Designing a minibinder against a staphylococcal DUF3168 protein

The target is a DUF3168 domain-containing protein from Staphylococcus.

Target sequence: MQSAQFQLFNYIFKQVSALGVPVITMRDYHDDVPYPFVMIQSMTDDEHKATFDSYTGRPSATLHIWGLDDDRGAHDALYMQVHNILSDDIALDGYTLFNAQINTNVSDNDTTEQTLIHTTINVEYDAH

Starting binder: NSSGDTPRDFIKEYIKALKKYEKEFKKYAEENGISPDDSDEYNKKLSEFIKYAQEEIEKRLKQ

In silico complex, binder last:
């Protein structure tokens, strides 16, 4: 059985990919990835997978949505879809994730040639 | 900061900084006895660190 963190990562990757936008990890970024795209920040504890009889705690994820300022409406629509995916209770193998606590930060970078919109989404779940 | 940086250059520098901060968090957790096996405390501290890192990265890169 895979850890709740690893299963959560795969769930998010699959569900967000179904929206029809690029989904990558930080290792897979390249300059040809079309905007807007979603980047899932890598798991920080993949070397410390819980054993079957260990407490798993509160699974969490951090996502980044990157886009240019030429279509802020599309960026917002993508954010709303991702937020909806993260808000639902999640049935994993051996875990149920619930009570999603989501924090969002939107930041514009006007120092680049084109304004870059960056949305960061942090989510934490209760698990049983 | 260089004038005229592309959005792609900013993203690449942001990712580089994130990887560095993640390594720093793992070291901090080890030094302070915050075990990944205690996922509640580990994930809580990680969330706090991610917010801190995002603020610091933006300050540095948006100069």
């Amino acid at each position: 059985m895979q850890s709740a963190q690893f299963q959560l990562f795969n769930y998010i990757f699959k569900q967000v990919s179904a929206l029809g936008v690029p989904v990558i990890t930080m290792r897979d970024y390249h300059d040809d990835v079309p905007y807007p795209f979603v980047m899932i920040q890598s798991m920080t504890d993949d070397e410390h997978k819980a054993t079957f009889d260990s407490y798993t705690g509160r699974p969490s994820a951090t996502l980044h949505i990157w886009g240019l300022d030429d279509d802020r409406g599309a960026h917002d629509a993508l954010y709303m879809q991702v937020h909806n995916i993260l808000s639902d209770d999640i049935a994993l193998d051996g875990y149920t994730l619930f009570n999603a606590q989501i924090n969002t930060n939107v930041s514009d970078n006007d120092t680049t040639e084109q304004t870059l919109i960056h949305t960061t989404i942090n989510v934490e779940y209760d698990a049983h | 900061n260089s004038s005229g940086d592309t959005p792609r250059d900013f993203i690449k520098e942001y990712i580089k900084a994130l990887k560095k901060y993640e390594k720093e968090f793992k070291k901090y957790a080890e030094e302070n006895g915050i075990s990944p096996d205690d996922s509640d405390e580990y994930n809580k501290k990680l969330s706090e660190f991610i917010k801190y890192a995002q603020e610091e990265i933006e300050k540095r890169l948006k100069q």

Nothing here was measured experimentally; all structures and binding effects are computational predictions.

1. Problem: How does S39L+Y42Q+N43H, in the binder's second helix, compare with the starting design?

Solution: Predicted affinity decreases sharply. Originally, binder Asn43 hydrogen-bonds to the backbone of target Arg58, while Ser39 and Tyr42 only graze the target. The variant cannot be placed reliably, so its contacts offer no explanation. The starting design remains the parent, meaning the best design so far.

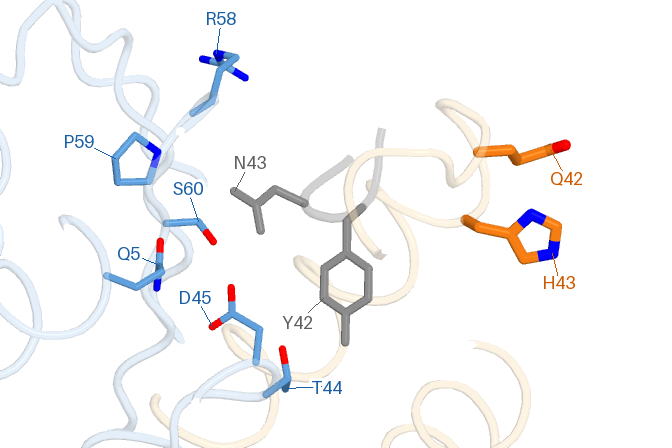
Y42Q+N43H laid onto the parent's pose near target Thr44, Arg58 and Ser60, with old side chains gray, new ones orange and target residues blue. Throughout, dashed lines are the polar contacts of just the one model drawn; the text follows the consensus of the predictions, so the two can differ.

2. Problem: What happens with T6S+R8E, which reverses a charge in the first helix?

Solution: The pair is predicted to be tolerated, and the parent stays. Binder Arg8 hydrogen-bonds to target Tyr29, Tyr35 and the backbones of Asp31 and Val33. Of these bonds, Glu8 keeps the one to Tyr35, and it lies near the like charge of target Glu113, which binder Ser6 now touches. The contacts do not explain why this costs so little.

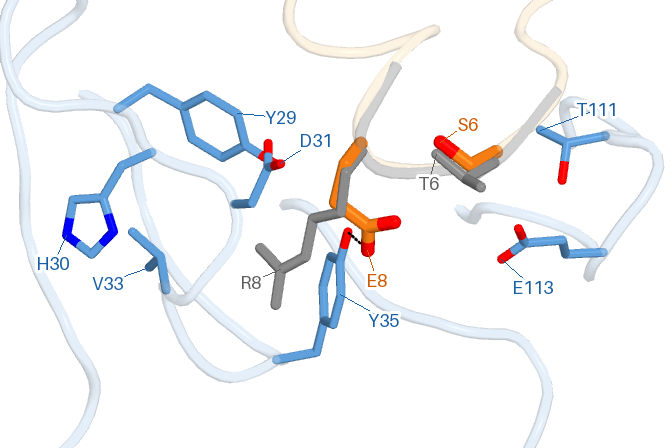
T6S+R8E with target Tyr29, Asp31, Val33, Tyr35 and Glu113.

3. Problem: How does L46F+S47I, in the second helix, fare?

Solution: It is computed to be favorable and becomes the parent. Binder Leu46 hardly reaches target Thr44, whereas the larger Phe46 rests against target Met43. Binder Ile47 trades serine's hydrogen bond to target Glu124 for packing against target Ser60. Binder Tyr42 also meets Met43, and binder Ser39 bonds to the backbone of target Gly57. Added nonpolar contact plausibly outweighs the lost bond, though neither substitution is tested alone.

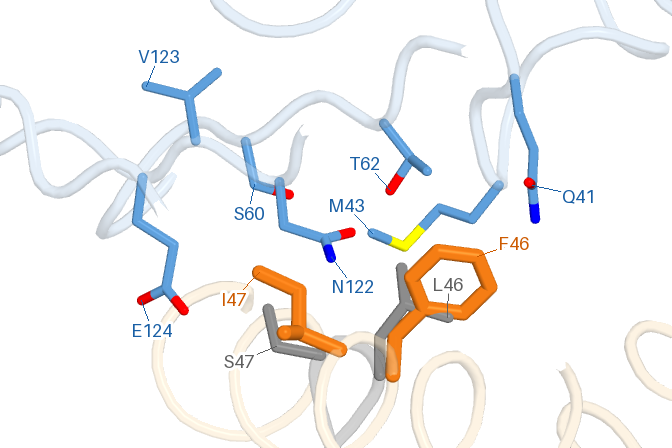
L46F+S47I with target Met43, Ser60, Asn122 and Glu124.

4. Problem: What does Y14N+N43M do, with a substitution in each helix?

Solution: Predicted affinity decreases, so the parent is kept. Binder Tyr14 lies against target His64, Trp66 and His118, but the shorter Asn14 reaches only Trp66. Binder Met43 cannot form asparagine's side-chain bond to the target Arg58 backbone and instead meets target Thr51, Phe52 and Tyr55, suggesting a rearrangement. Losing either the ring or the bond could be responsible.

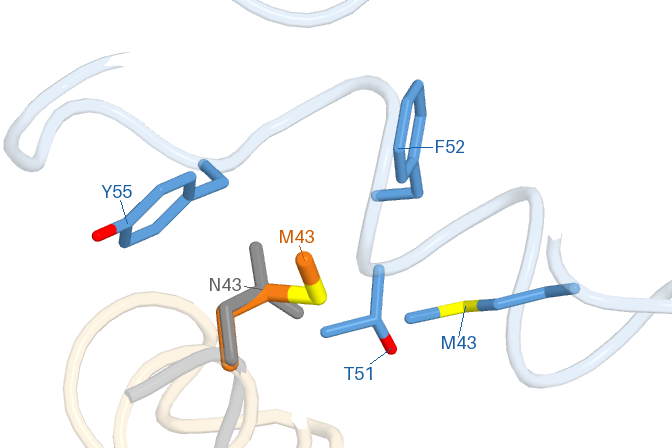
N43M, with the old binder laid onto the new pose, near target Thr51, Phe52 and Tyr55.

5. Problem: How does the first helix take R8E+I11F?

Solution: The combination is predicted to be severely damaging and is dropped. Binder Ile11 sits among target Tyr29, Tyr35, Phe37, Trp66 and Leu116; Phe11 loses Tyr35 and Leu116. Binder Glu8 gives up arginine's hydrogen bonds and puts negative charge beside target Asp31. Since R8E is tolerated in variant 2, a poorly fitting ring at position 11 is the likelier cause, although the substitutions may compound each other.

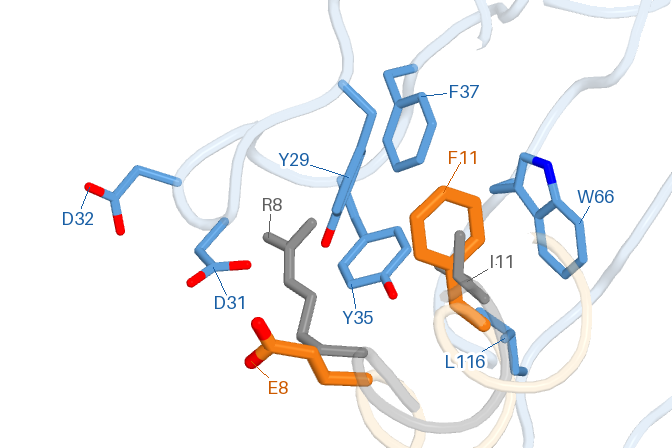
R8E+I11F with target Tyr29, Asp31, Tyr35, Phe37 and Trp66.

6. Problem: What follows from G4P+F10Y, in the opening loop and first helix?

Solution: Predicted affinity increases, and both substitutions are carried forward. Binder Tyr10 keeps phenylalanine's contacts with target Trp66, Asn109 and Leu116 and adds Thr112, a polar neighbor that may suit its hydroxyl. Binder Pro4, like glycine, only skims the target, but could stiffen the loop. A salt bridge also appears between binder Lys26 and target Asp45. The credit cannot be divided.

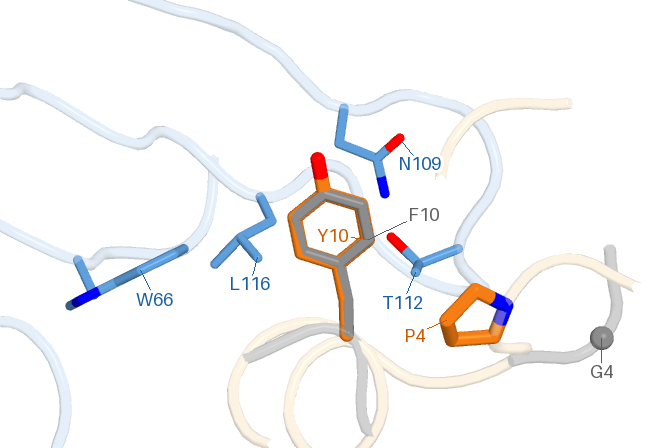
G4P+F10Y with target Trp66, Asn109, Thr112 and Leu116.

7. Problem: What is the effect of T6I+F46L, which restores the original leucine?

Solution: It is computed to be unfavorable, and the parent stands. Binder Leu46 loses phenylalanine's contact with target Met43 and finds no steady replacement. Binder Ile6 remains peripheral, as threonine is, but the neighboring backbone bond between binder Asp5 and target Glu113 disappears. This fits a useful role for Phe46, though the loop change could also matter.

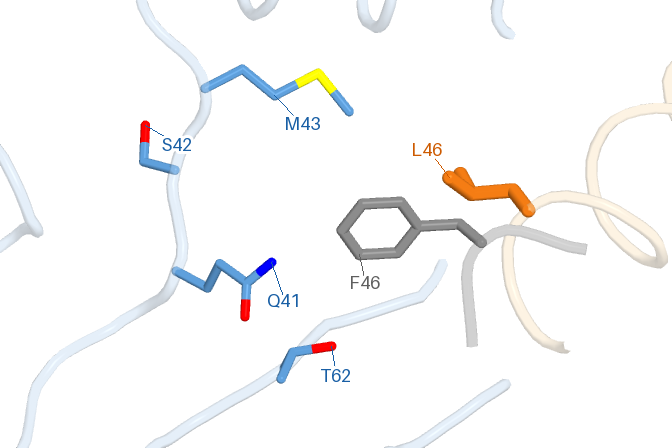
F46L with target Gln41, Ser42, Met43 and Thr62.

8. Problem: Does L18S+E22Q, farther along the first helix, alter predicted affinity?

Solution: Hardly at all, and the parent is retained. Binder Leu18 leans on target Met26 and Gln41, whereas Ser18 hydrogen-bonds to Gln41. Binder Gln22 preserves glutamate's bond to Gln41 and adds another to the backbone of target Ser42. New polar contacts may offset the lost packing.

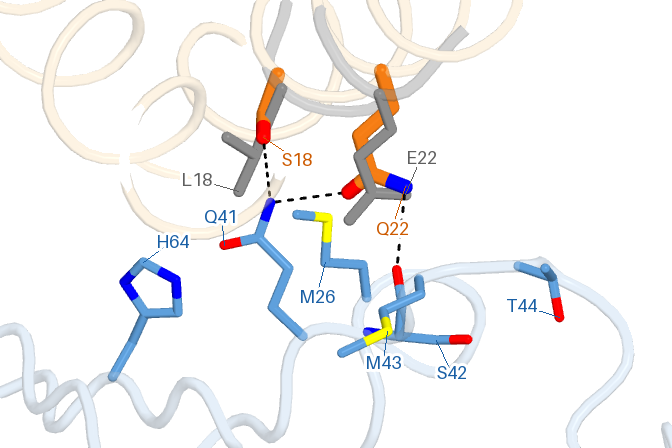
L18S+E22Q with target Met26, Gln41 and Ser42.

9. Problem: How does I15T+D40G, with smaller residues in both helices, compare?

Solution: It is computed to be neutral and is not adopted. Binder Thr15 keeps isoleucine's contacts with target Met26 and Met39 but loses Tyr29; its similarly branched shape may preserve enough of the fit. Binder Gly40 largely gives up aspartate's contact with target Arg58, suggesting that this contact contributes little.

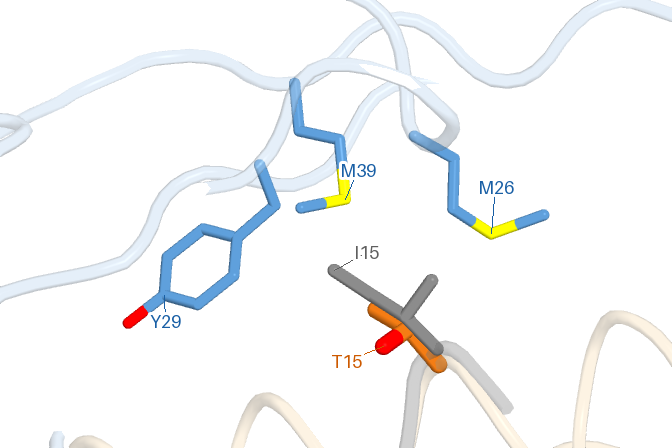
I15T with target Met26, Tyr29 and Met39.

10. Problem: What comes of the larger side chains in P4Y+D40M+E58Y?

Solution: They are predicted to be tolerated, leaving the parent in place. Binder Tyr58 exchanges glutamate's hydrogen bond to target Ser107 for packing against Ser107 and His118 and a bond to His118. Binder Tyr4 gains a backbone bond with target Thr112, and binder Met40 still touches target Arg58. Losses elsewhere, including binder Tyr10's contact with target Trp66, may cancel the gains.

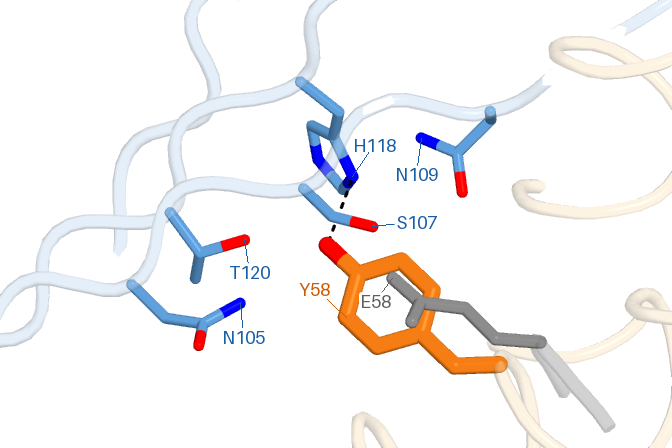
E58Y with target Ser107, Asn109 and His118.

11. Problem: How does the design respond to D5L+Y14E?

Solution: Predicted affinity decreases greatly, and the variant is discarded. Binder Glu14 hydrogen-bonds to target Trp66 and His118 but loses tyrosine's packing against His118. Binder Leu5 lacks aspartate's backbone bond with target Glu113, and binder Leu18 parts from target Met26 and Gln41. A carboxylate is probably a poor replacement for a ring on this aromatic surface, although D5L may share the blame.

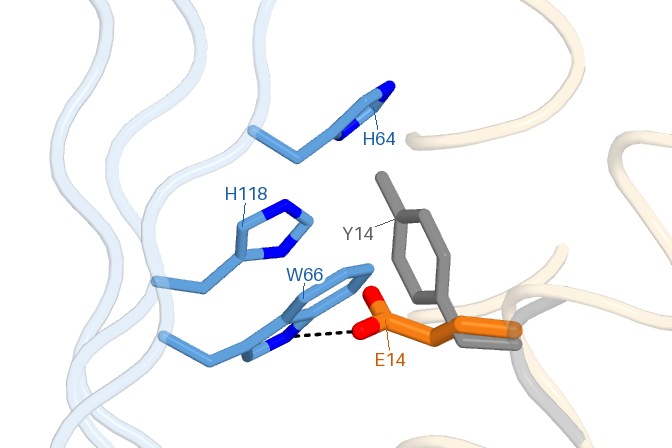
Y14E with target His64, Trp66 and His118.

12. Problem: What does D40Q+K62R change in the second helix?

Solution: Predicted affinity is about the same, so the parent continues. Binder Gln40 touches target Arg58, as aspartate does. Binder Arg62 reproduces lysine's hydrogen bonds to target Ser107 and the Asp108 backbone, while losing contact with Asn109. The similar long, positive side chains appear interchangeable here.

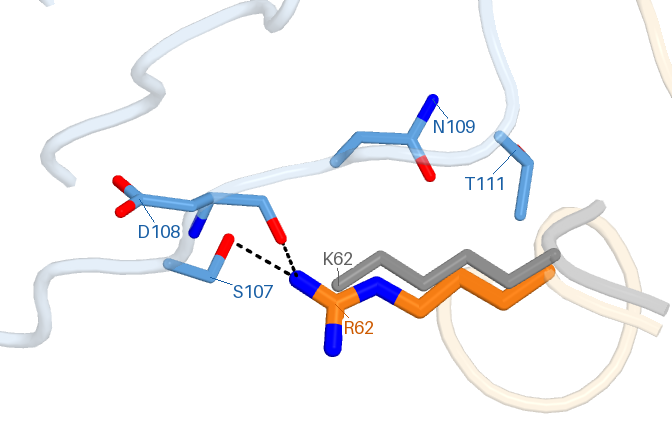
K62R with target Ser107, Asp108 and Asn109.

13. Problem: How does D5K+Q54E+E58H, which redistributes charge, fare?

Solution: It is predicted to be advantageous and becomes the parent. Binder Glu54 keeps glutamine's packing against target Thr120 and adds hydrogen bonds to Asn105 and Thr120. Binder His58 loses glutamate's bond to target Ser107, but lies against Ser107 and His118 and bonds to the latter. Binder Lys5 retains the backbone bond with target Glu113, whose charge it may complement. Tyr58 makes similar contacts in variant 10 without a net gain, hinting that positions 54 or 5 contribute, but none of the substitutions is isolated.

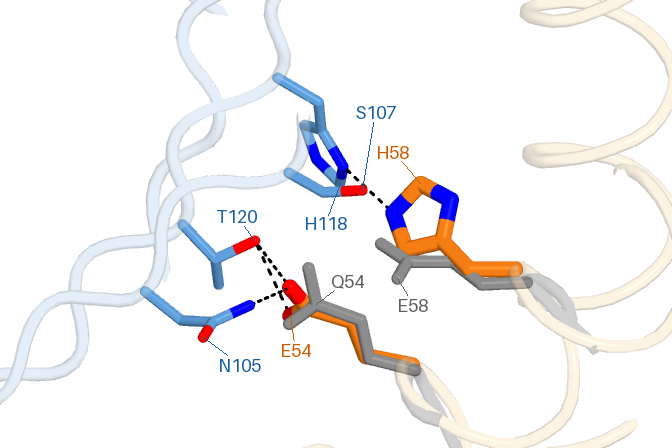
Q54E+E58H with target Asn105, Ser107, His118 and Thr120.

14. Problem: What happens when Y14F+D40G+K62A trims the side chains?

Solution: The trimming is predicted to be tolerated, with no change of parent. Binder Phe14 loses target His64 but stays against Trp66 and His118; alongside the asparagine and glutamate variants, this suggests that the ring matters more than the hydroxyl. Binder Ala62 forfeits lysine's hydrogen bonds and binder Gly40 scarcely reaches target Arg58, so neither original side chain seems essential.

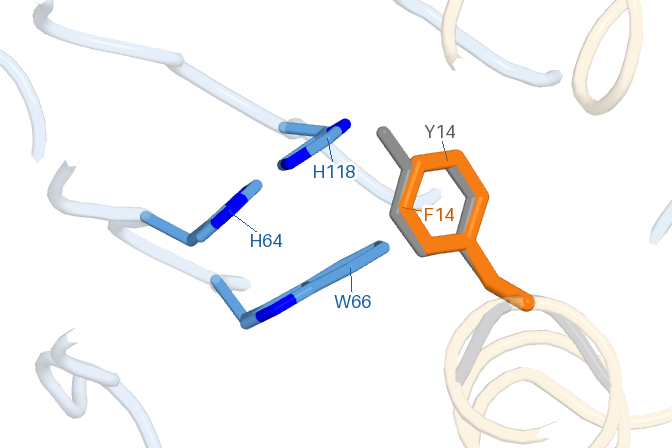
Y14F with target His64, Trp66 and His118.

15. Problem: What is the effect of the more hydrophobic K5L+P36I+Y42W?

Solution: The set is computed to be unfavorable and is left behind. Binder Leu5 keeps the backbone bond with target Glu113. Binder Ile36 meets target Thr51, where proline only brushes an acidic loop, and binder Trp42 contacts target Met43 in place of Thr44. Binder Asn43 loses a hydrogen bond to target Ser60. That loss, or removing lysine's charge or proline's rigidity, might matter; the contacts do not settle it.

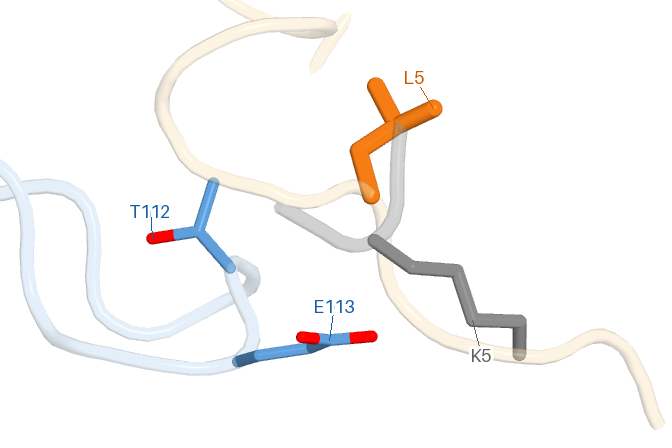
K5L with target Thr112 and Glu113.

16. Problem: How does T6A+P7H+D37R compare with the parent?

Solution: It is predicted to be strongly damaging, and the parent is kept. Binder Pro7 nestles among target Leu68, Thr112, Gln114 and Leu116, while His7 retains only Gln114 and Leu116. The bonds from binder Lys5 to target Glu113 and from binder Arg8 to target Tyr35 also vanish. Binder positions 6 and 37 make little contact before or after, so losing the compact proline is the likeliest cause.

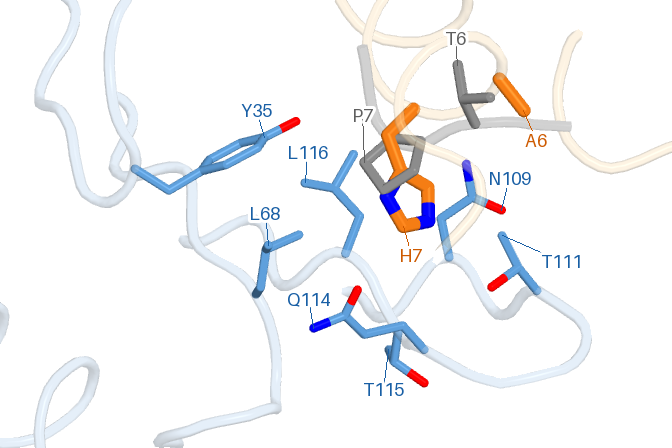
T6A+P7H with target Tyr35, Leu68, Gln114 and Leu116.

17. Problem: What results from removing negative charge with E22T+D40V?

Solution: Predicted affinity is essentially unchanged, and the variant is not carried forward. The shorter binder Thr22 loses glutamate's hydrogen bond to target Gln41, which therefore seems dispensable. Binder Val40 keeps contact with target Arg58 and adds Gly57, again suggesting a permissive position.

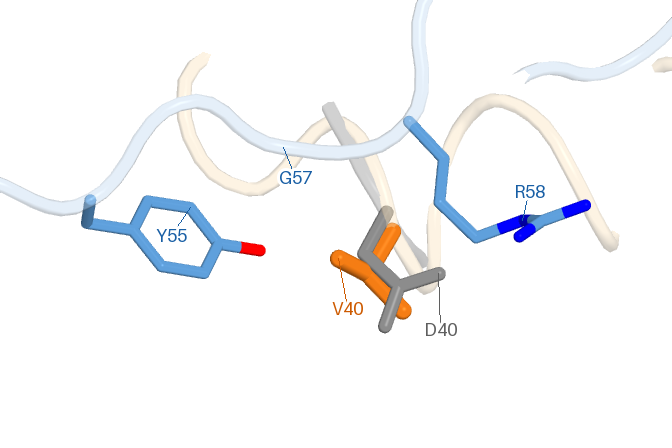
D40V with target Tyr55, Gly57 and Arg58.

The best design overall is variant 13, carrying G4P+D5K+F10Y+L46F+S47I+Q54E+E58H. Its predicted affinity is far above that of the start, and its interface is modelled with confidence.

Final binder: NSSPKTPRDYIKEYIKALKKYEKEFKKYAEENGISPDDSDEYNKKFIEFIKYAEEEIHKRLKQ

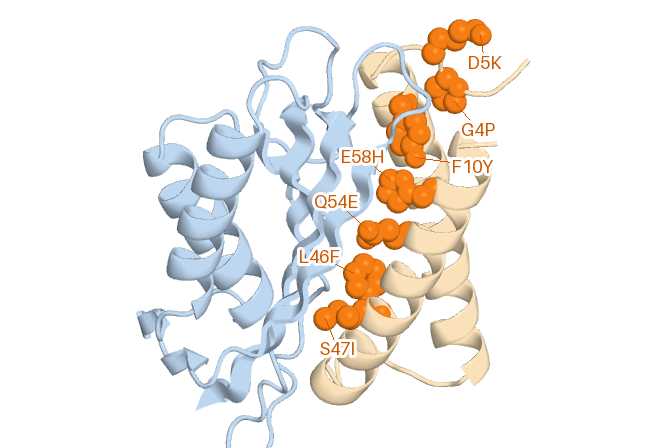
The final complex, with the target pale blue, the binder pale orange and side chains that differ from the start as orange spheres.

The predictions favor a closely fitted first helix: compact Pro7 against target Leu68 and Leu116, branched Ile11 among the target's aromatic residues, Tyr10 reaching target Thr112, and an aromatic ring at position 14 against target Trp66 and His118. In the preceding loop, they favor keeping binder position 5 bonded through its backbone to target Glu113.

On the second helix, they favor bulky nonpolar residues at positions 46 and 47, Asn43 bonding to the target Arg58 backbone, Glu54 accepting hydrogen bonds from target Asn105 and Thr120, and His58 beside target His118. Binder positions 15, 18, 22, 40 and 62 accept the replacements tried. The predictions argue against larger rings at binder positions 7 and 11, nonaromatic polar residues at 14, leucine at 5, and replacing Asn43 or Phe46, though each of these preferences is inferred from substitutions made in combination.